Substitutions in a minibinder against a bacterial nucleotidyltransferase domain

A glycine sits in a helix of the target, leaving a gap among its neighbours' side chains, with leucines on one side and a run of acidic residues on the other. The target is a bacterial polymerase beta nucleotidyltransferase domain-containing protein, and the binder is a 64-residue miniprotein that meets it with two helices. Nothing here is measured: every structure and every effect on binding comes from computational prediction.

Target sequence: MSLVATAADGMGLSAVTLDQICATLARFPQVAQGVLYGSRAKGNFKPGSDIDLTLRGEGLTLSLLGDIDAALDELLLPYQIDLSIYDQIGHAELVAHIDRVGRVIYQKQPESPAQTNPPKPKPAANPA

Starting binder: SDDELKALIFLEKQAVRRAVWPHFSLDERFEIRREAREIRRGAGSVLEQYRRMRRLWAEVRRRV

Computed backbone of the complex, before any changes:
Amino acid sequence: MSLVATAADGMGLSAVTLDQICATLARFPQVAQGVLYGSRAKGNFKPGSDIDLTLRGEGLTLSLLGDIDAALDELLLPYQIDLSIYDQIGHAELVAHIDRVGRVIYQKQPESPAQTNPPKPKPAANPA
Amino acid sequence: SDDELKALIFLEKQAVRRAVWPHFSLDERFEIRREAREIRRGAGSVLEQYRRMRRLWAEVRRRV
Repeated sequence: MSLVATAADGMGLSAVTLDQICATLARFPQVAQGVLYGSRAKGNFKPGSDIDLTLRGEGLTLSLLGDIDAALDELLLPYQIDLSIYDQIGHAELVAHIDRVGRVIYQKQPESPAQTNPPKPKPAANPA
Repeated sequence: SDDELKALIFLEKQAVRRAVWPHFSLDERFEIRREAREIRRGAGSVLEQYRRMRRLWAEVRRRV
């Protein structure tokens, strides 16, 4: 929730909605970033506007996008999510738009077992 | 292969949505999404899913 809380107001999407999307993307280790663009990134969206979402990462394929799309669709959000692979976009003007206005709503966290905290009994001191 | 079929399922869904989605209300879009979800949950193979999805999208195009 913490990475997207402030962005929710600017894109017309609740923190809960963004968290559901991020949790779904997190199931796919090939996804390094989810970048929102289009009207929601610019702030000129309408209530029913699509969520334009492009993915970055290694090993992304259209087959995998199909799996990701199906997983997002299971959320039954009141929005259509238009998925693409950033590195495979063939339209230079679209890439320029994403580069200019895109907002990173999901960033893959490193899967490190090493904690910055000492290895003491786990109290509630580090719940997040 | 199953990967090629999954890619085709995704691409055909995207193409249909871009072509005809503006002609449907939000309620109609939601019902079509439910139909697609039932296919995903009920198909025993990727090939069966592809065949049933293609049939669904052909019907959706005809509703316009």

Each design makes one substitution in the parent, meaning the best binder so far.

Which better describes the Trp21 to Lys design: a stronger predicted binder than the parent, or a weaker one? Prediction: a weaker one. Trp21, on the binder's first helix, rests against the target's Gln80. Lysine instead forms a salt bridge with the target's Asp50, which in this parent apparently does not repay the loss of the ring.

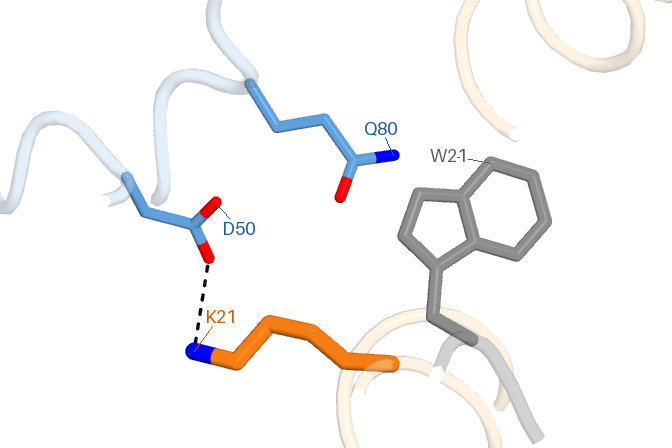
Trp21 to Lys, with the old side chain in gray, the new one in orange, and target residues Asp50 and Gln80 in blue. In every panel, a dashed line is a polar contact in that particular model; some don't hold up in repeat predictions, and the text doesn't count them.

Would you expect the Leu11 to Phe design to bind less or more avidly than the parent? Prediction: less avidly. Leu11, on the first helix, lies against the target's Leu62. With phenylalanine, the binder cannot be placed reliably. Both side chains are hydrophobic, so size or shape may be the difficulty.

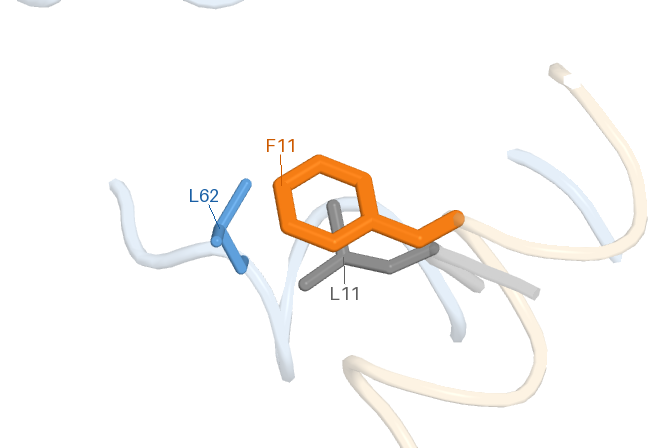
Leu11 to Phe beside the target's Leu62.

Is Lys6 to Val predicted to strengthen or weaken binding? Prediction: neither; it stays about the same, and the parent is kept. Lys6, on the first helix, touches the target's Ser63 and pairs with its Asp67. Valine loses that salt bridge and sits against the target's Ser63 and Gly66. Meanwhile the binder's Arg40 leaves the target's Asp73 and Glu74 for Asp67, a rearrangement that may compensate.

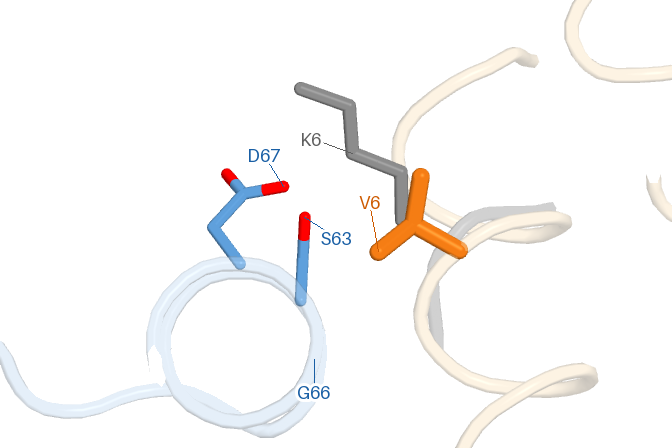
Lys6 to Val with target residues Ser63, Gly66 and Asp67.

Does Phe10 to Tyr strengthen the binder's modelled hold on the target? Prediction: no, binding gets weaker. Phe10, on the first helix, covers the target's Gly66 and touches its Leu62, Leu65, Asp69 and Leu83. Tyrosine keeps most of this packing but hydrogen-bonds to the backbone of Leu83, while the binder's Gln14 loses its own bond there. The added hydroxyl seems to compete for a partner already taken.

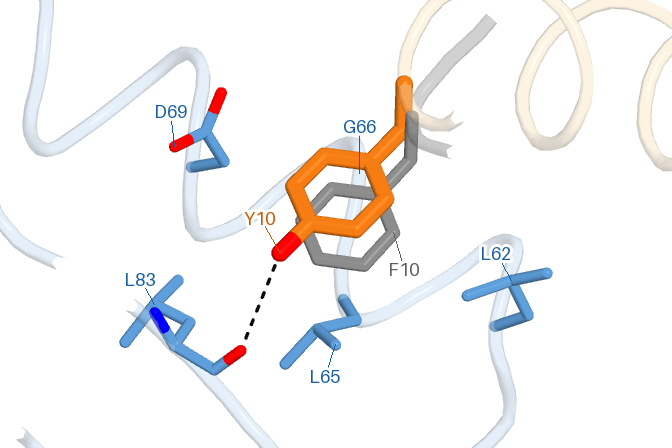
Phe10 to Tyr among target residues Leu62, Leu65, Gly66, Asp69 and Leu83.

Suppose we change Arg18 to Lys. Would we expect a poorer binder? Prediction: no, about as good as before, so the parent stays. Arg18, on the first helix, forms a salt bridge with the target's Asp82, whereas the shorter lysine finds no lasting partner. That bridge probably contributes little.

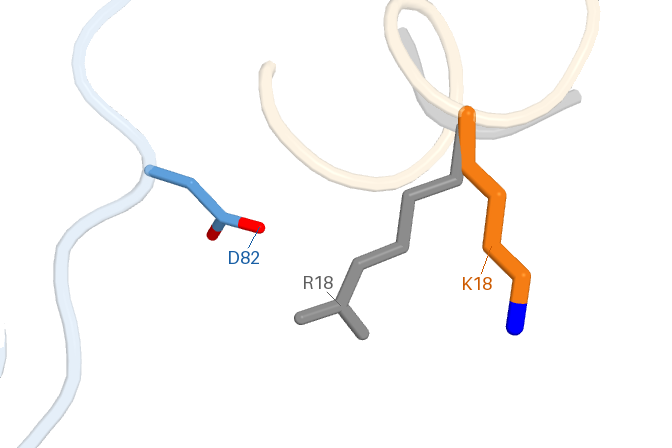
Arg18 to Lys near the target's Asp82.

Is the Gln14 to His design computed to bind more tightly than the parent? Prediction: no; binding is weaker. Gln14, on the first helix, hydrogen-bonds to the backbone of the target's Leu83. Histidine leaves the binder's placement uncertain. A backbone partner has little freedom to adjust, and a stiff ring may not meet it as glutamine does.

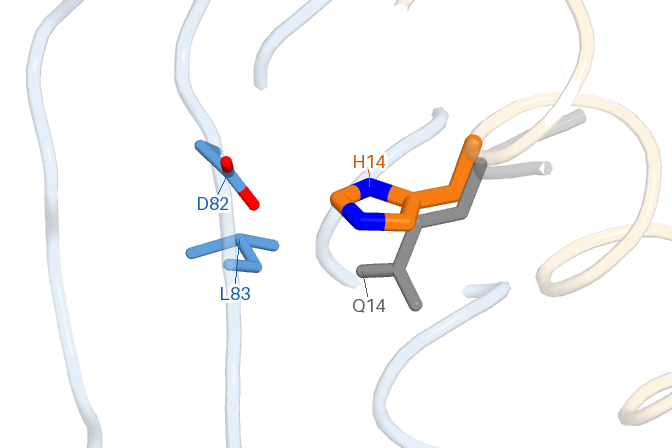
Gln14 to His with target residues Asp82 and Leu83.

Which better describes the Phe10 to Gln design: a stronger predicted binder or a weaker one? Prediction: a far weaker one. The ring that lay among the target's leucines is gone, and no dependable complex emerges. A flexible, polar amide is presumably a poor cover for this greasy patch.

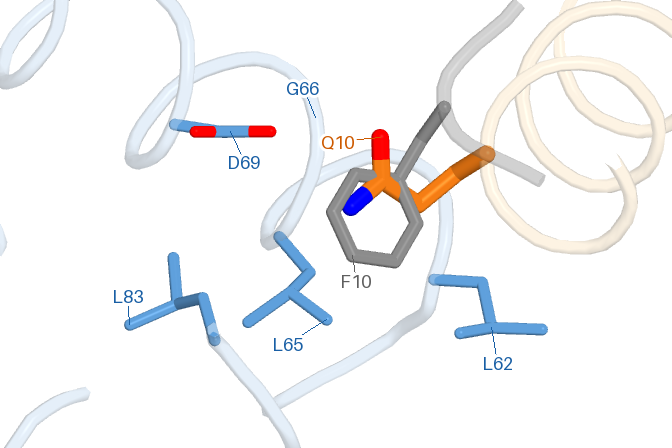
Phe10 to Gln with the target's Leu62, Leu65, Gly66, Asp69 and Leu83.

Can you tell me whether the Phe10 to Asn design is expected to bind less or more avidly? Prediction: much less avidly. Again the binder finds no settled position. Asparagine is polar like glutamine and shorter still, and both fare worse than tyrosine, which suggests that the leucine patch rewards a broad nonpolar face.

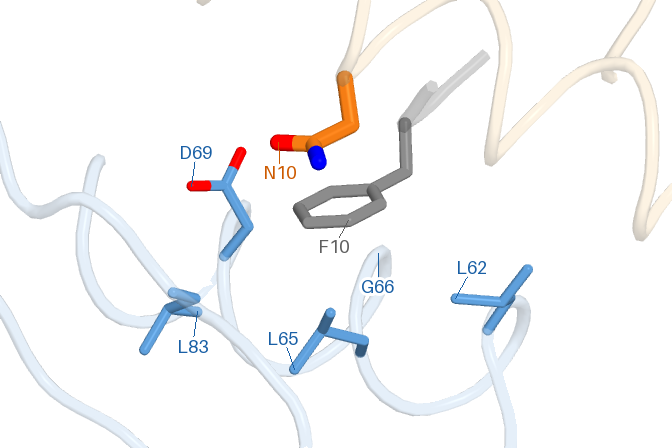
Phe10 to Asn with the target's Leu62, Leu65, Gly66, Asp69 and Leu83.

Is Arg29 to Ala predicted to strengthen or weaken binding? Prediction: to weaken it. Arg29, on the binder's second helix, only grazes the target's Gln80, yet with alanine the docking becomes uncertain. So faint a contact does not explain the result, though losing positive charge near an acidic surface might.

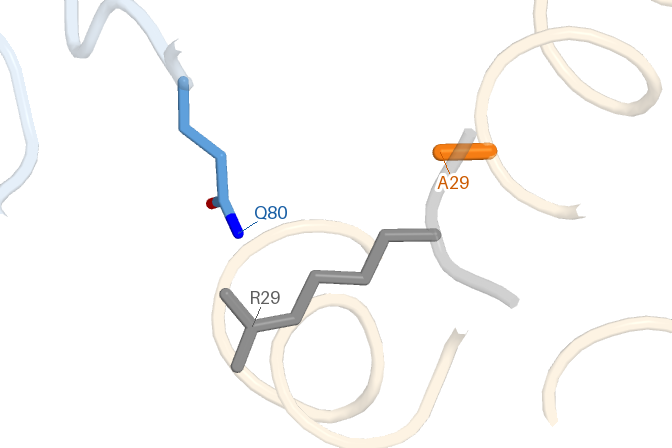
Arg29 to Ala near the target's Gln80.

Does Lys13 to Ile strengthen the computed hold on the target? Prediction: yes, and this design becomes the parent. Lys13, on the first helix, forms a salt bridge with the target's Asp69, which isoleucine merely brushes. The binder's Arg17 now takes over Asp69, while its Gln14 and Leu26 settle against the target's Asp82 and Pro78, respectively. The benefit seems to come through these other residues.

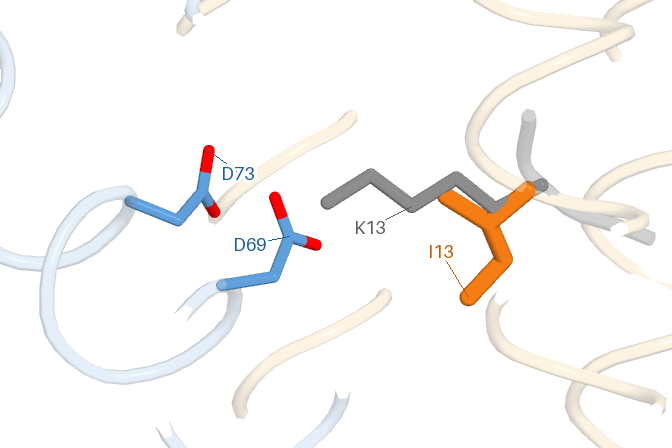
Lys13 to Ile with target residues Asp69 and Asp73.

Suppose we change Asp3 to Glu. Would the predicted binding be poorer? Prediction: no, about as good as before, and Asp3 is retained. At the start of the first helix, either acid touches and hydrogen-bonds to the target's Ser63, so the extra length appears to matter little.

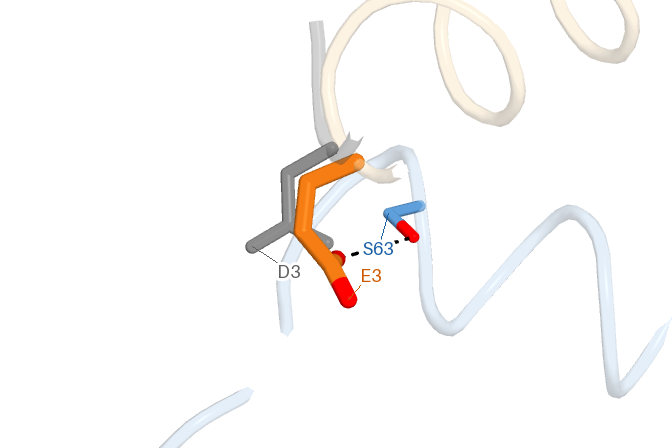
Asp3 to Glu beside the target's Ser63.

Is the Trp21 to Met design expected to bind more tightly than the parent? Prediction: no; binding is weaker. Methionine hardly reaches the target's Gln80, where tryptophan rested. The binder's Arg17 engages Gln80 instead, and its Phe10 loses touch with the target's Leu62. Methionine seems to surrender the ring's contact without finding a partner of its own.

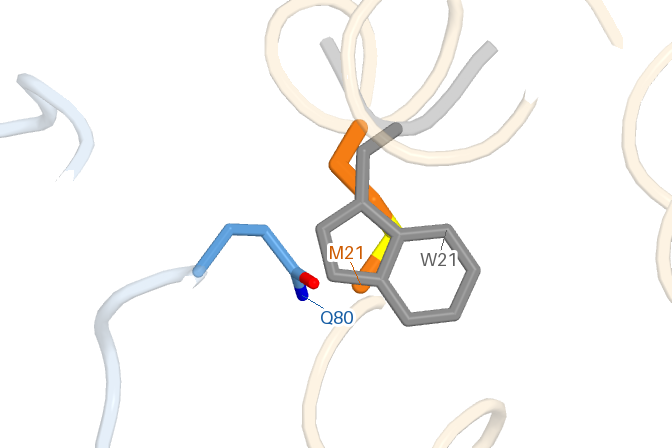
Trp21 to Met beside the target's Gln80.

Which better describes the Ala7 to Leu design: a stronger predicted binder or a weaker one? Prediction: a much weaker one. Ala7, on the first helix, sits against the target's Leu62, and leucine yields no trustworthy arrangement of the two proteins. There is probably room for little more than a methyl group.

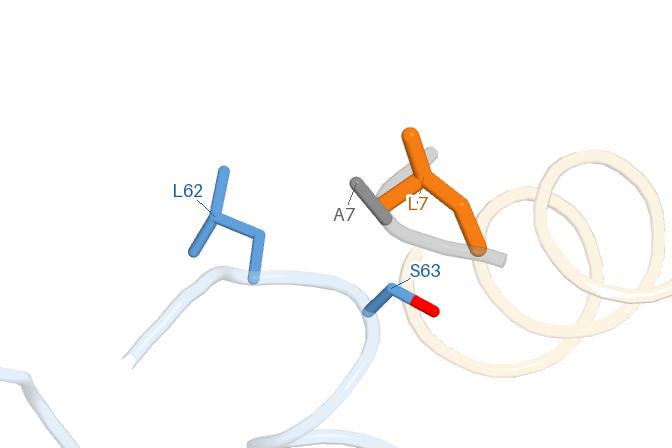
Ala7 to Leu with target residues Leu62 and Ser63.

Would you expect the Arg33 to Asn design to bind less or more avidly? Prediction: far less avidly. From the second helix, Arg33 forms a salt bridge with the target's Asp73 and hydrogen-bonds to its loop backbone at Leu77 and Tyr79. Short, neutral asparagine only skims these residues. New contacts by the binder's Arg29, Arg37 and Arg40 apparently cannot make up the difference.

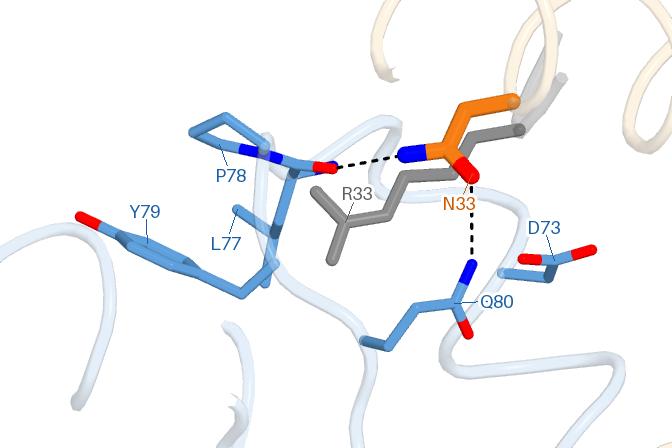
Arg33 to Asn, with the parent laid onto the new pose, near the target's Asp73, Leu77, Pro78, Tyr79 and Gln80.

Is Trp21 to Lys, now in the parent carrying Ile13, predicted to strengthen or weaken binding? Prediction: to strengthen it, and this design becomes the parent. Lysine again trades contact with the target's Gln80 for a salt bridge to its Asp50. This time the binder's Arg17 comes to lie against Gln80, and its Arg37 gains the target's Asp73 and Leu76, although some packing elsewhere is lost. The two parents differ only at position 13, so the value of Lys21 depends on that residue, perhaps through the positioning of Arg17.

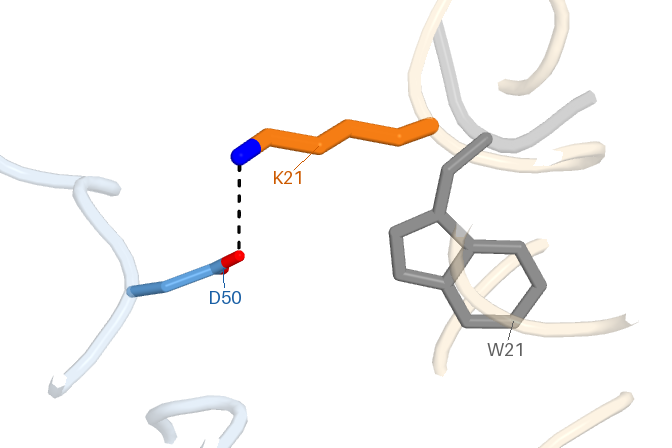
Trp21 to Lys near the target's Asp50, with the parent laid onto the new pose.

Does Gln14 to Arg strengthen the modelled grip on the target? Prediction: no, binding gets far weaker. Arginine keeps the backbone hydrogen bond to the target's Leu83, but the interface shifts. The binder's Phe10 leaves the target's Leu62, and the binder's Arg37 leaves the target's Asp73 and Glu74, while other contacts form. As with histidine, the geometry of glutamine seems hard to replace.

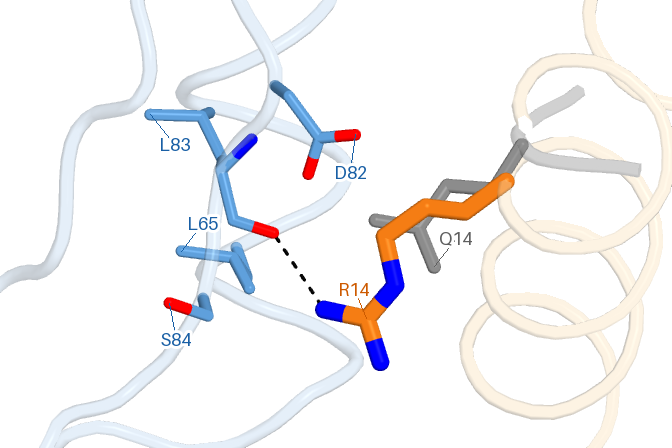
Gln14 to Arg among target residues Leu65, Asp82, Leu83 and Ser84.

Suppose we change Ala7 to Tyr. Would we expect a poorer binder? Prediction: yes, a far poorer one. A large ring replaces the methyl group that met the target's Leu62, and the complex can no longer be modelled with confidence. Together with the leucine result, this points to crowding.

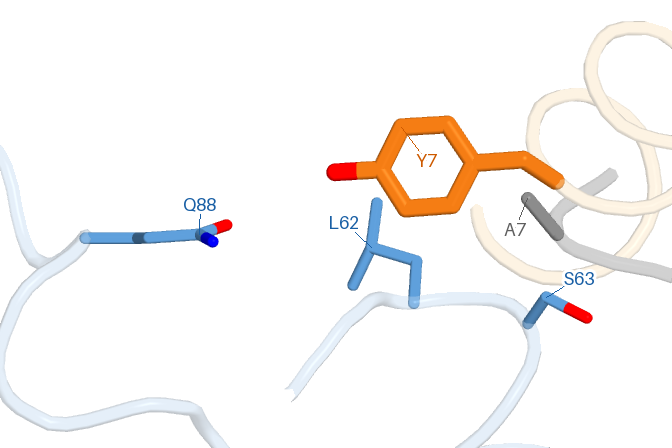
Ala7 to Tyr, laid onto the parent's pose, with target residues Leu62, Ser63 and Gln88.

Is the Val16 to Ile design computed to bind more tightly than the parent? Prediction: yes, and it becomes the parent. Neither side chain at this first-helix position makes a lasting target contact, and the binder's Phe30 loses its contact with the target's Pro78. The contacts do not explain the gain; better packing within the binder is one possibility.

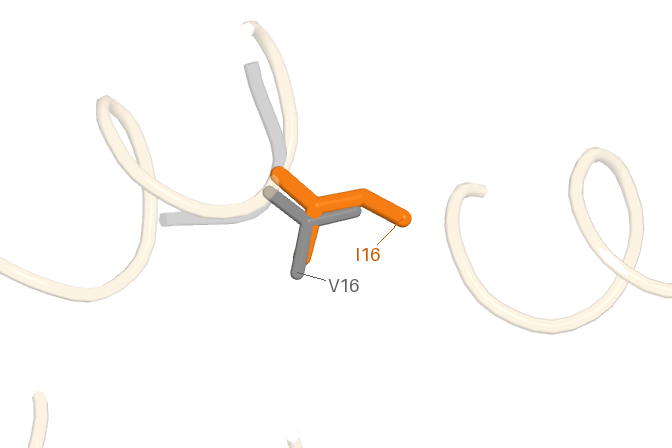
Val16 to Ile, with no target residue close enough to be drawn.

Which better describes the Arg33 to Val design: a stronger predicted binder or a weaker one? Prediction: a weaker one. Valine can form neither the salt bridge to the target's Asp73 nor the hydrogen bond to its Leu77 backbone. The binder's Arg17 picks up Asp73, which may soften the loss, but arginine's reach and charge again seem to matter at position 33.

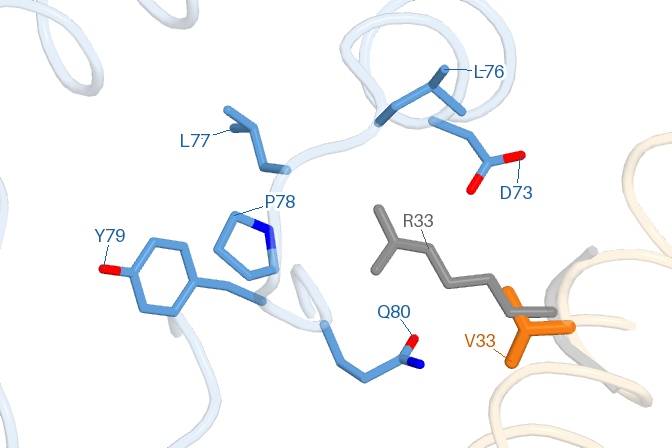
Arg33 to Val near the target's Asp73 and its residues Leu76 through Gln80.

The best design overall carries Lys13 to Ile, Val16 to Ile and Trp21 to Lys. It is predicted to bind far better than the starting binder, with a confidently modelled interface.

Final binder: SDDELKALIFLEIQAIRRAVKPHFSLDERFEIRREAREIRRGAGSVLEQYRRMRRLWAEVRRRV

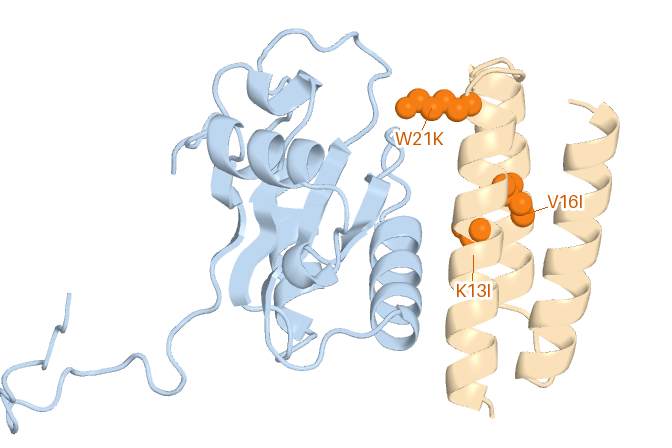
The final complex, with the target in pale blue, the binder in pale orange and the substituted side chains as orange spheres.

What, then, does this target want? Around its Leu62, Leu65 and Gly66, the predictions favor a close nonpolar fit from the binder: phenylalanine at 10, a small alanine at 7 and leucine at 11, with glutamine at 14 reaching the backbone of the target's Leu83. Along the acidic surface they favor long, positive side chains, notably the binder's Arg33, which links the target's Asp73 to the adjoining loop. Binder arginines at 17, 37, 40 and 41 also form salt bridges, though none is tested by substitution.

The predictions further favor isoleucine at binder positions 13 and 16, and lysine at 21 once Ile13 is present. Positions 3, 6 and 18 tolerate the substitutions tried. They argue against bulk at 7, polar groups at 10, phenylalanine at 11, histidine or arginine at 14, methionine at 21, and short, uncharged replacements for the arginines at 29 and 33.